The target is a putative addiction module antidote protein from Pseudomonadota.

Target sequence: MTLYARMEEAPDDAAFIAAALGDIARARGMSQLARDTGLGRESLYKALSGEGNPSFGTILKVIHALGLKLTATPAGPS

Starting antibody Fv, with each chain numbered sequentially: VH: QVQLVQSGAEVKKPGASVKVSCKASGYKFAVFIIHWVRQAPGQGLEWMGYIKPYHGETKYNEKFKGKATMTSDTSASTAYMELSSLRSDDTAVYYCARSIMVSYTLDYWGQGTTVTVSS VL: DIVMTQSPSTLSASVGDRVTITCKASQSIEDFLAWYQQKPGKAPKLLISDADELRSGVPSRFSGSGSGTEFTLTISSLQPDDFATYFCQQLYDPSLTFGQGTKLEIK

Backbone model:
């Protein structure tokens, strides 16, 4: 499941989105993520737990370190 | 208040099956991982596997593939583990425990379910 | 599978003692190690994550250290509530292996 599909599944649920990023981060490697973001592992756990309230800047650092891009698609009439 | 409450003790005969439940409360069930851990009498802890309730992904310790089946029902905030073809050496306490997606550290545990397999 | 070996298997000590429990991994697990406390008839309880991060609500007399293949759990001044069995667990690879446990008994 792509990050976009996960965000679209529960677009208003920040906890769900943070946890989905955490799932991807764990699969890609937490040691490398901590190194690439410059964040401590405890800070990453809080940010990606689904129980934290991370800054958008922190989330962007994680997205970039995972080799992902954040994009937005206009909500169309379809 | 995070809480995991497991189903009651079971006594089974060899060859039977058992399904243990783990009902979660006090947190968003779908976004946390549920793990299962076994402890045979007088023995240590043995990780059996996990389920990610969000999309149903499971991972099993190779030792328990074919023995254990892990499922969940997100609408009931409940995880299940079924053990098939029970043998006497399946007698143990079975725990559920949760972790966040980014760390597999087991921060909250159920009270355990004793399964006894005897003739 | 990564094998986790604890020592000693049993440790006898008195209230007020400083005790150290060791956990060795069969290969490097960096700092992906957790410690748990288990009392008879009870579920394990998380004490420490990432080798040295104390969980909220755990007394400060507990500390963890180590990285790579060798890790220690230290209780600086043993209290009556600390007599239990302690387990380490590696979280580095998917086998998520526990050590065999260390039983801490009153002398």
């Amino acid at each position: 499941m792509t990050l976009y599909a996960r965000m679209e599944e529960a677009p208003d649920d920040a906890a769900f989105i943070a946890a989905a990023l955490g799932d991807i981060a764990r699969a890609r490697g937490m040691s490398q993520l901590a190194r690439d973001t410059g964040l401590g592992r405890e800070s990453l756990y809080k940010a990606l737990s689904g129980e934290g309230n991370p800054s958008f800047g922190t989330i962007l650092k994680v997205i970039h370190a995972l080799g992902l891009k954040l994009t937005a698609t206009p909500a169309g009439p379809s | 208040q995070v809480q995991l409450v497991q189903s009651g003790a079971e006594v089974k005969k060899p060859g039977a099956s058992v399904k243990v439940s783990c009902k979660a409360s006090g947190y968003k069930f779908a976004v946390f991982i549920i793990h299962w851990v076994r402890q045979a009498p007088g023995q240590g802890l043995e990780w059996m596997g996990y389920i990610k309730p969000y999309h149903g992904e499971t991972k099993y310790n190779e030792k328990f593939k074919g023995k254990a089946t892990m499922t969940s029902d997100t609408s009931a905030s409940t995880a299940y583990m079924e053990l098939s073809s029970l043998r006497s050496d399946d007698t143990a306490v079975y725990y559920c425990a949760r972790s966040i997606m980014v760390s597999y550290t087991l921060d909250y545990w159920g009270q355990g379910t004793t399964v006894t397999v005897s003739s | 599978d990564i094998v986790m070996t604890q020592s000693p298997s049993t440790l006898s000590a008195s209230v007020g003692d400083r005790v150290t429990i060791t956990c060795k991994a069969s290969q490097s697990i960096e700092d992906f190690l957790a410690w748990y406390q288990q009392k008879p008839g009870k579920a394990p309880k998380l004490l420490i994550s990432d080798a040295d991060e104390l969980r909220s609500g755990v007394p400060s007399r507990f500390s963890g250290s180590g990285s790579g293949t060798e890790f220690t759990l230290t209780i600086s001044s043993l209290q009556p509530d600390d007599f239990a069995t302690y387990f380490c667990q590696q979280l580095y690879d998917p086998s998520l292996t526990f050590g065999q446990g260390t039983k801490l008994e009153i002398k």

Every structure here is computed, and every effect on binding is judged from those models rather than measured.

How should a variant with two light chain mutations, D to R at position 50 and P to D at position 94, rank against the starting design? Above it, by prediction. Light D50 has a salt bridge to target R41 and a hydrogen bond to target Y45, while R50 keeps only the packing against Y45. Light P94 has no lasting contact, but D94 pairs its negative charge with target R26. That bridge could explain the gain, though this variant cannot separate the mutations. Both carry forward into the parent, the best design so far, on which each new variant is built.

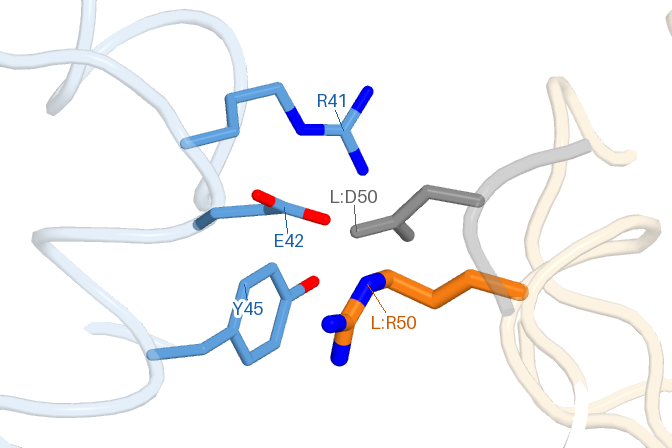
Light D to R at position 50 is shown with target R41, E42 and Y45, with the old side chain gray, the new one orange and the target's residues blue. Each close-up shows one of several predicted models, with close polar atoms joined by dashes; the text counts only contacts that most of the models share.

With F to Y at light position 32, is the antibody a tighter or a looser binder than the parent? Neither; predicted affinity is about the same. Light F32 only grazes target M30, R41 and Y45. The added hydroxyl forms a hydrogen bond to the backbone of M30, which may merely repay the cost of taking it out of water. The parent keeps F.

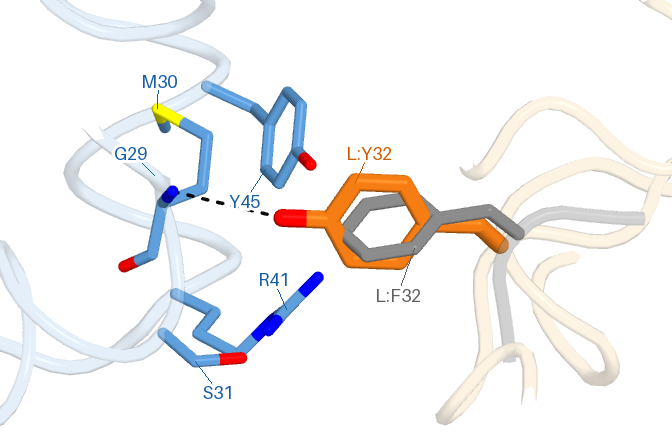
Light F to Y at position 32 appears with target M30, S31, R41 and Y45.

Could H to Y at heavy position 55 give a tighter hold on the target? Yes, the modelled hold is tighter. Heavy H55 rests against target M1 and R6. Y55 stays against R6, hydrogen bonds to its backbone and reaches target F16, so the larger ring and its hydroxyl both seem useful. Heavy V31 also gains contact with target A15 and G50, and heavy Y54 with target P11. Y55 joins the parent.

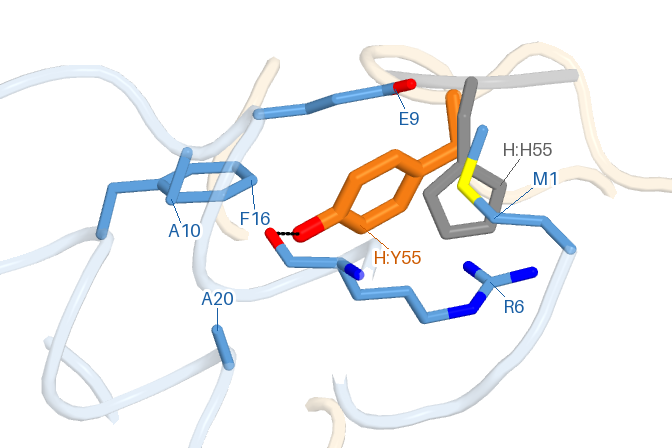
Heavy H to Y at position 55 is shown with target M1, R6 and F16.

Would ordering T to R at heavy position 105 get us a better binder? No, a worse one is predicted. Heavy T105 has no steady contact with the target, and R105 only brushes target Y45. Among other shifts, heavy M101 loses its contact with target F16. A long, charged side chain with no acidic partner may unsettle this loop, CDR-H3, and T stays.

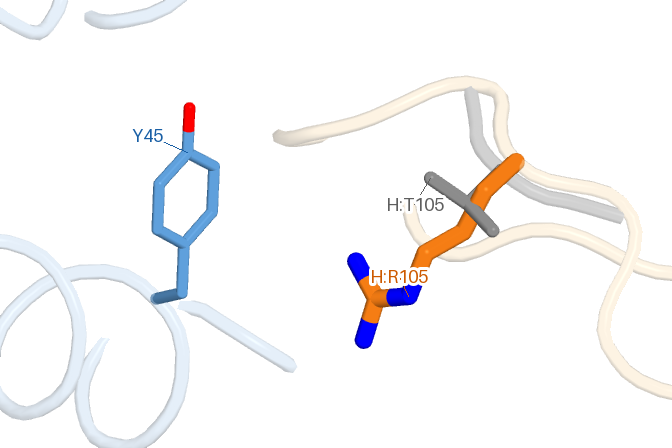
Heavy T to R at position 105 is drawn with target Y45.

Does E to F at light position 53 make a weaker or a stronger partner? Apparently neither, in the models. Light E53 lies at the edge of target E42, and F53 packs against that residue without the like charge. Light R50 gains a salt bridge to E42, but light L91 loses its backbone hydrogen bond to target R26. The changes may cancel, and the parent keeps E.

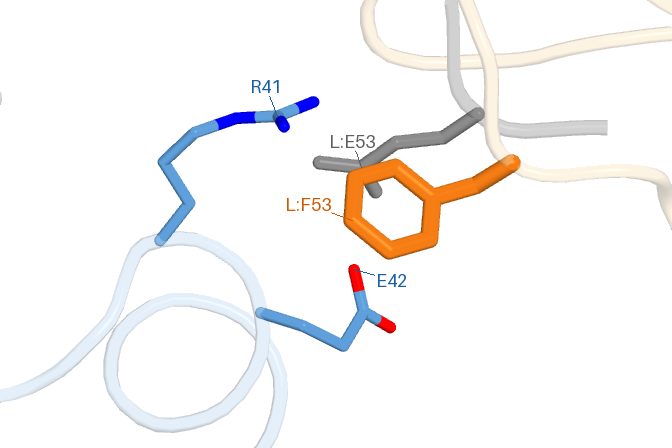
Light E to F at position 53 appears with target R41 and E42.

Where should R to D at light position 50, restoring the starting residue, rank against the parent? About level in predicted binding. Light R50 packs against target Y45 but sits near the like charge of target R41. D50 keeps the packing and recovers both the bridge to R41 and the hydrogen bond to Y45, with no net benefit. Since either residue serves, the earlier gain probably comes from light D94. R50 stays.

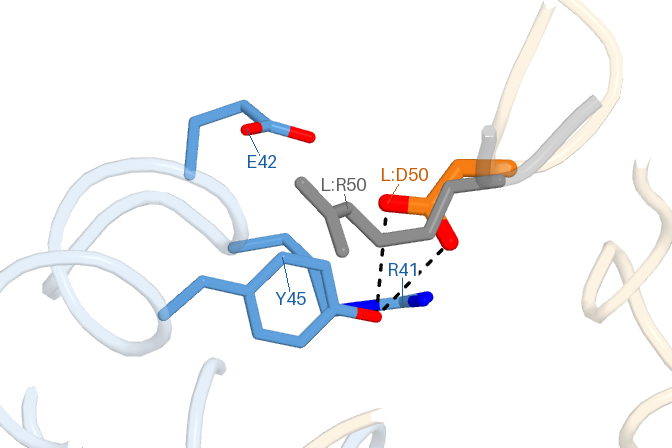
Light R to D at position 50 is shown with target R41, E42 and Y45.

Is a heavy chain variant with M to W at position 101 and V to Q at position 102 tighter or looser? Far looser, by prediction. In the parent, heavy M101 lies against target F16, A19 and D23, while heavy V102 nestles among target G22, M30, Y45 and L48. The variant cannot be placed reliably, so its contacts are unknown. Extra bulk at 101 or a polar amide in the largely nonpolar pocket at 102 could be responsible. Neither mutation is kept.

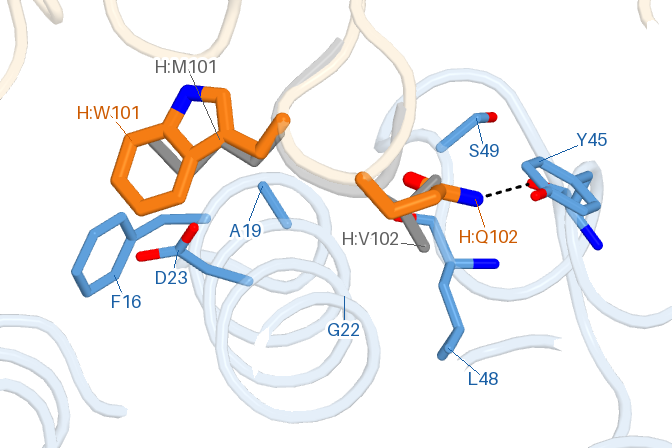
Heavy M to W at position 101 and V to Q at position 102 appear with target F16, A19, G22, D23, Y45 and L48.

Could M to K at heavy position 101 tighten the hold? No, the computed hold is looser. Heavy K101 still touches target A19 and D23, but it loses methionine's contact with target F16 and forms no salt bridge with D23. Heavy Y54 also loses its hydrogen bond to the backbone of target E9. The site seems to prefer an uncharged chain despite the nearby acid, and M stays.

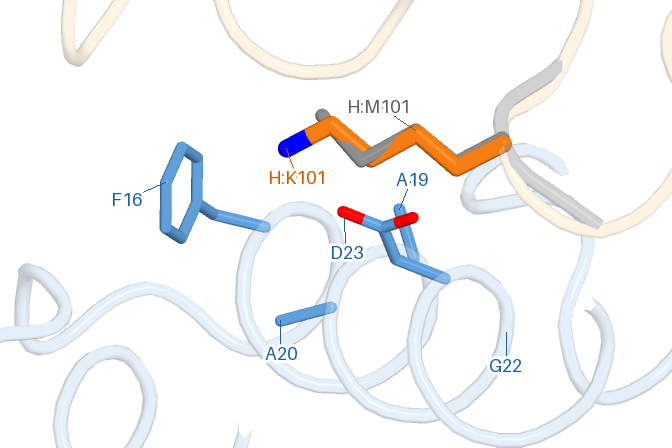
Heavy M to K at position 101 is drawn with target F16, A19 and D23.

Would V to Y at heavy position 102 give us a better binder than we have? No, a far worse one is expected. Heavy V102 fits among target G22, M30, Y45 and L48, whereas the tyrosine variant yields no trustworthy arrangement of the complex. The ring is probably too large for the pocket. The parent keeps V.

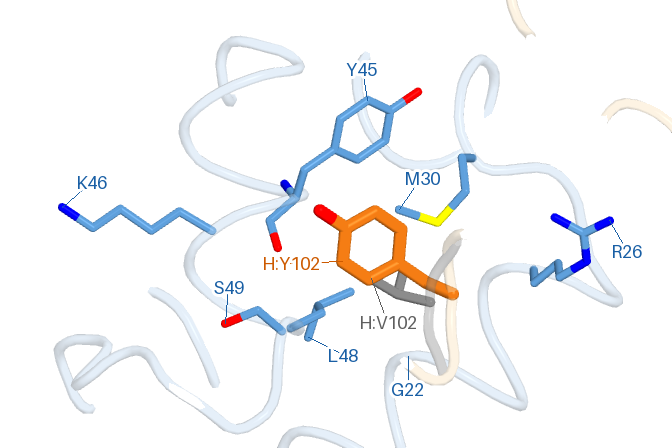
Heavy V to Y at position 102 is shown with target G22, M30, Y45 and L48.

Is the variant with F to N at light position 32 a weaker or a stronger partner? Stronger, the prediction suggests. Light F32 leans on target M30, while N32 only skims target Y45, and light E53 now packs against target E42. These contacts do not readily explain the gain, though a small polar residue may let its neighbours settle better than either aromatic ring does. N32 joins the parent.

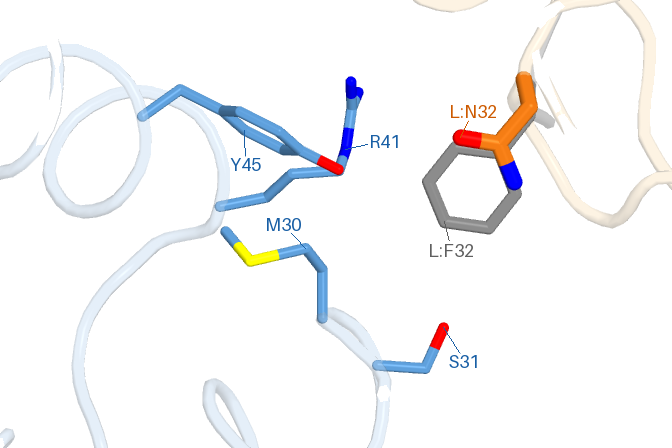
Light F to N at position 32 appears with target M30, S31, R41 and Y45.

How should Y to L at heavy position 54 rank against this parent? About level, as modelled. Heavy L54 keeps tyrosine's packing against target P11 and F16 but gives up the hydrogen bond to the backbone of target E9. Elsewhere, light E30 gains a salt bridge to target R41. Nonpolar contact may be the main job at position 54. The parent keeps Y.

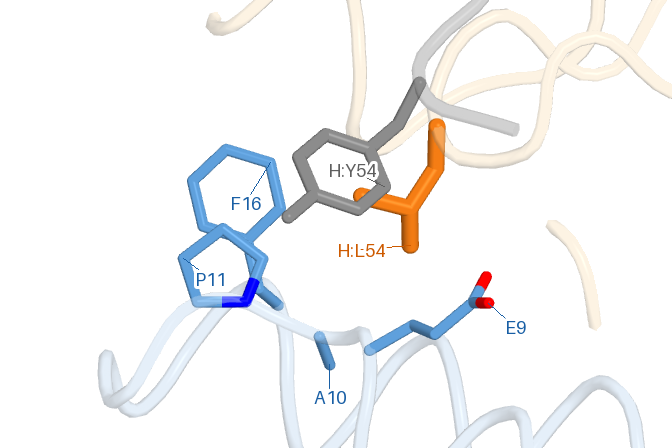
Heavy Y to L at position 54 is drawn with target E9, P11 and F16.

Do V to Q at heavy position 31 and R to E at light position 50 together make a tighter or a looser binder? A much looser one, by prediction. Heavy V31 touches target F16 and G50, while Q31 touches target A15 and F16 and hydrogen bonds to D13. Light E50 still meets target Y45, but loses both arginine's backbone hydrogen bond to target R41 and the repulsion there. Heavy Y54 slips off target P11, and heavy Y55 loses its bond to the backbone of target R6. Disturbing those tyrosines may be the cost, but neither mutation can be blamed alone, and both are dropped.

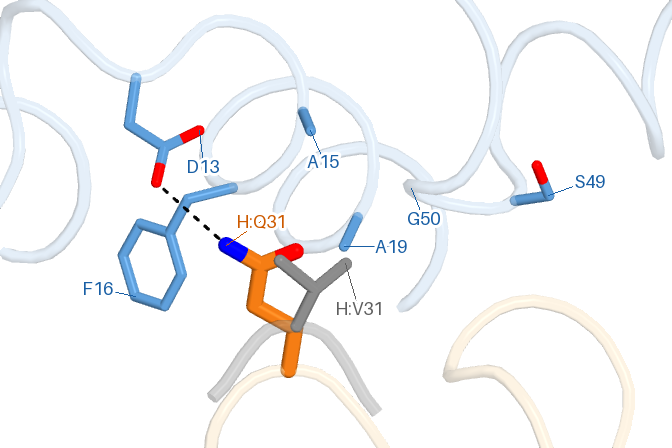
Heavy V to Q at position 31 is shown with target D13, A15, F16 and G50.

Could F to T at heavy position 32 tighten the hold? No, the predicted hold stays similar. Heavy F32 lies against target E51, which the smaller T32 scarcely reaches, and nearby contacts shuffle. The ring's contact with that charged residue seems to contribute little. The parent is unchanged.

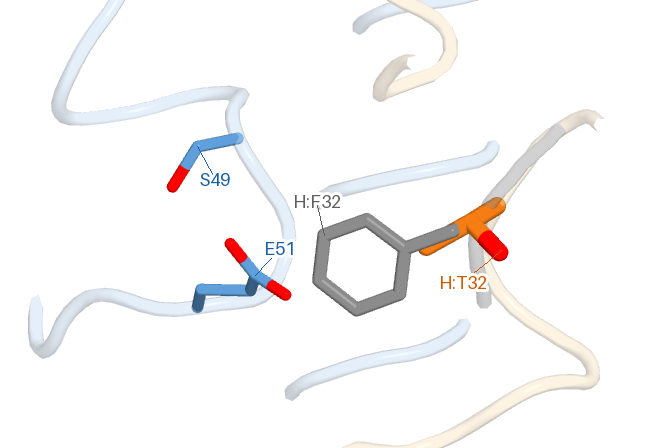
Heavy F to T at position 32 appears with target S49 and E51.

Would ordering V to L at heavy position 102 improve on our binder? No, it is computed to be worse. Heavy L102 meets target G22, M30, Y45 and L48 just as valine does, but light E53 leaves target E42 and light L91 loses its backbone hydrogen bond to target R26. Even one extra carbon may overfill the pocket, in keeping with tyrosine's larger penalty. V stays.

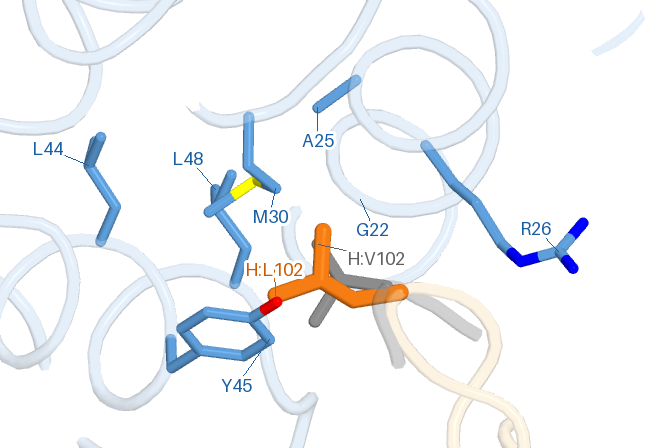
Heavy V to L at position 102 is drawn with target G22, R26, M30, Y45 and L48.

Does R to K at heavy position 98 make a weaker or a stronger partner? Weaker, it appears from the models. Both residues form a salt bridge with target E51, so charge alone does not explain it. With lysine, heavy V31 loses contact with target G50, and light E53 with target E42. Arginine's broad, flat end may support the surrounding geometry better, and R is retained.

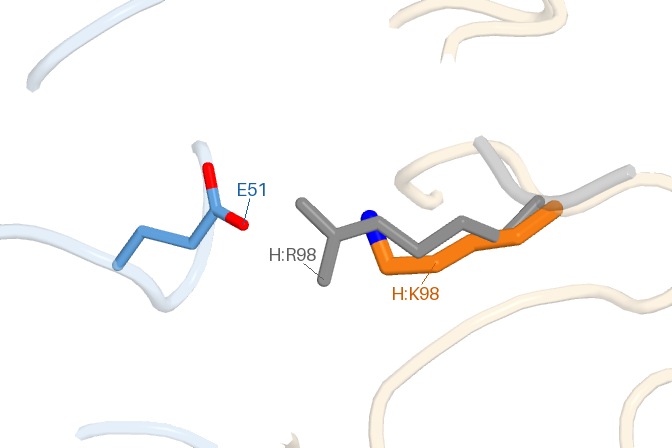
Heavy R to K at position 98 is shown with target E51.

Where should Y to G at heavy position 104 rank? Far below the parent in predicted binding. Heavy Y104 lies against target R26, which G104 hardly reaches. Aromatic rings pack well against arginine, and glycine both removes that surface and may make the loop floppier. The parent keeps Y.

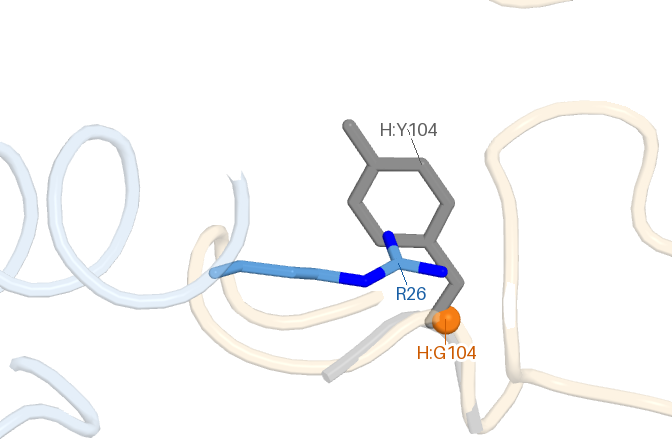
Heavy Y to G at position 104 appears with target R26.

Is the variant with D to E at light position 31 tighter or looser? Neither; its modelled affinity roughly matches the parent's. Light D31 and E31 both pack against target R41 and form a salt bridge with it, so the flexible arginine probably accommodates either length. D stays.

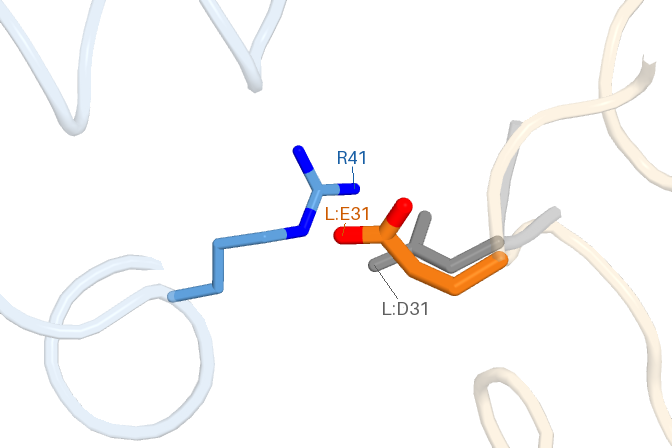
Light D to E at position 31 is drawn with target R41.

The best design overall carries H to Y at heavy position 55 and, in the light chain, F to N at position 32, D to R at position 50 and P to D at position 94. It is predicted to bind far better than the start, with moderate confidence in the modelled interface.

Its sequence: VH: QVQLVQSGAEVKKPGASVKVSCKASGYKFAVFIIHWVRQAPGQGLEWMGYIKPYYGETKYNEKFKGKATMTSDTSASTAYMELSSLRSDDTAVYYCARSIMVSYTLDYWGQGTTVTVSS VL: DIVMTQSPSTLSASVGDRVTITCKASQSIEDNLAWYQQKPGKAPKLLISRADELRSGVPSRFSGSGSGTEFTLTISSLQPDDFATYFCQQLYDDSLTFGQGTKLEIK

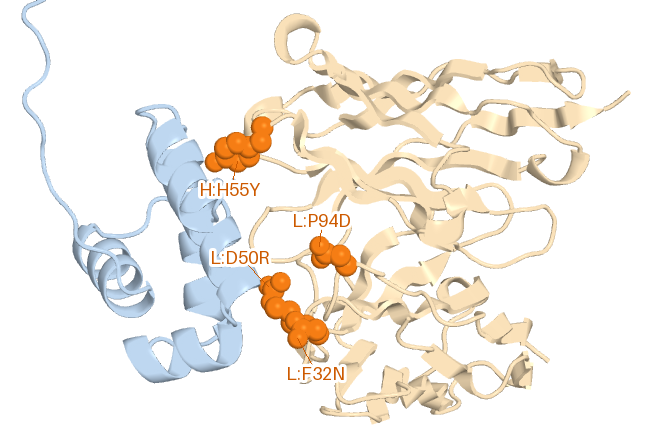
The whole final complex shows the target in pale blue, the binder in pale orange and the side chains that differ from the start as orange spheres.

What, then, does this target want from a binder? The predictions favor a closely fitted CDR-H3. Heavy V102 supplies a small nonpolar side chain for the pocket formed by target G22, M30, Y45 and L48, and heavy M101 lays an uncharged chain across target A19 and D23. Heavy Y104 sets a ring against target R26, and arginine is preferred to lysine at heavy position 98, opposite target E51.

Around that core, they favor tyrosine at heavy position 55 against target R6 and F16, asparagine over an aromatic ring at light position 32, and probably an acid at light position 94 facing target R26. They allow some latitude at heavy positions 32 and 54 and light positions 31, 50 and 53. They disfavor extra bulk at heavy position 102, a positive side chain at heavy position 101 or 105, glycine at heavy position 104, and the pairing of heavy Q31 with light E50.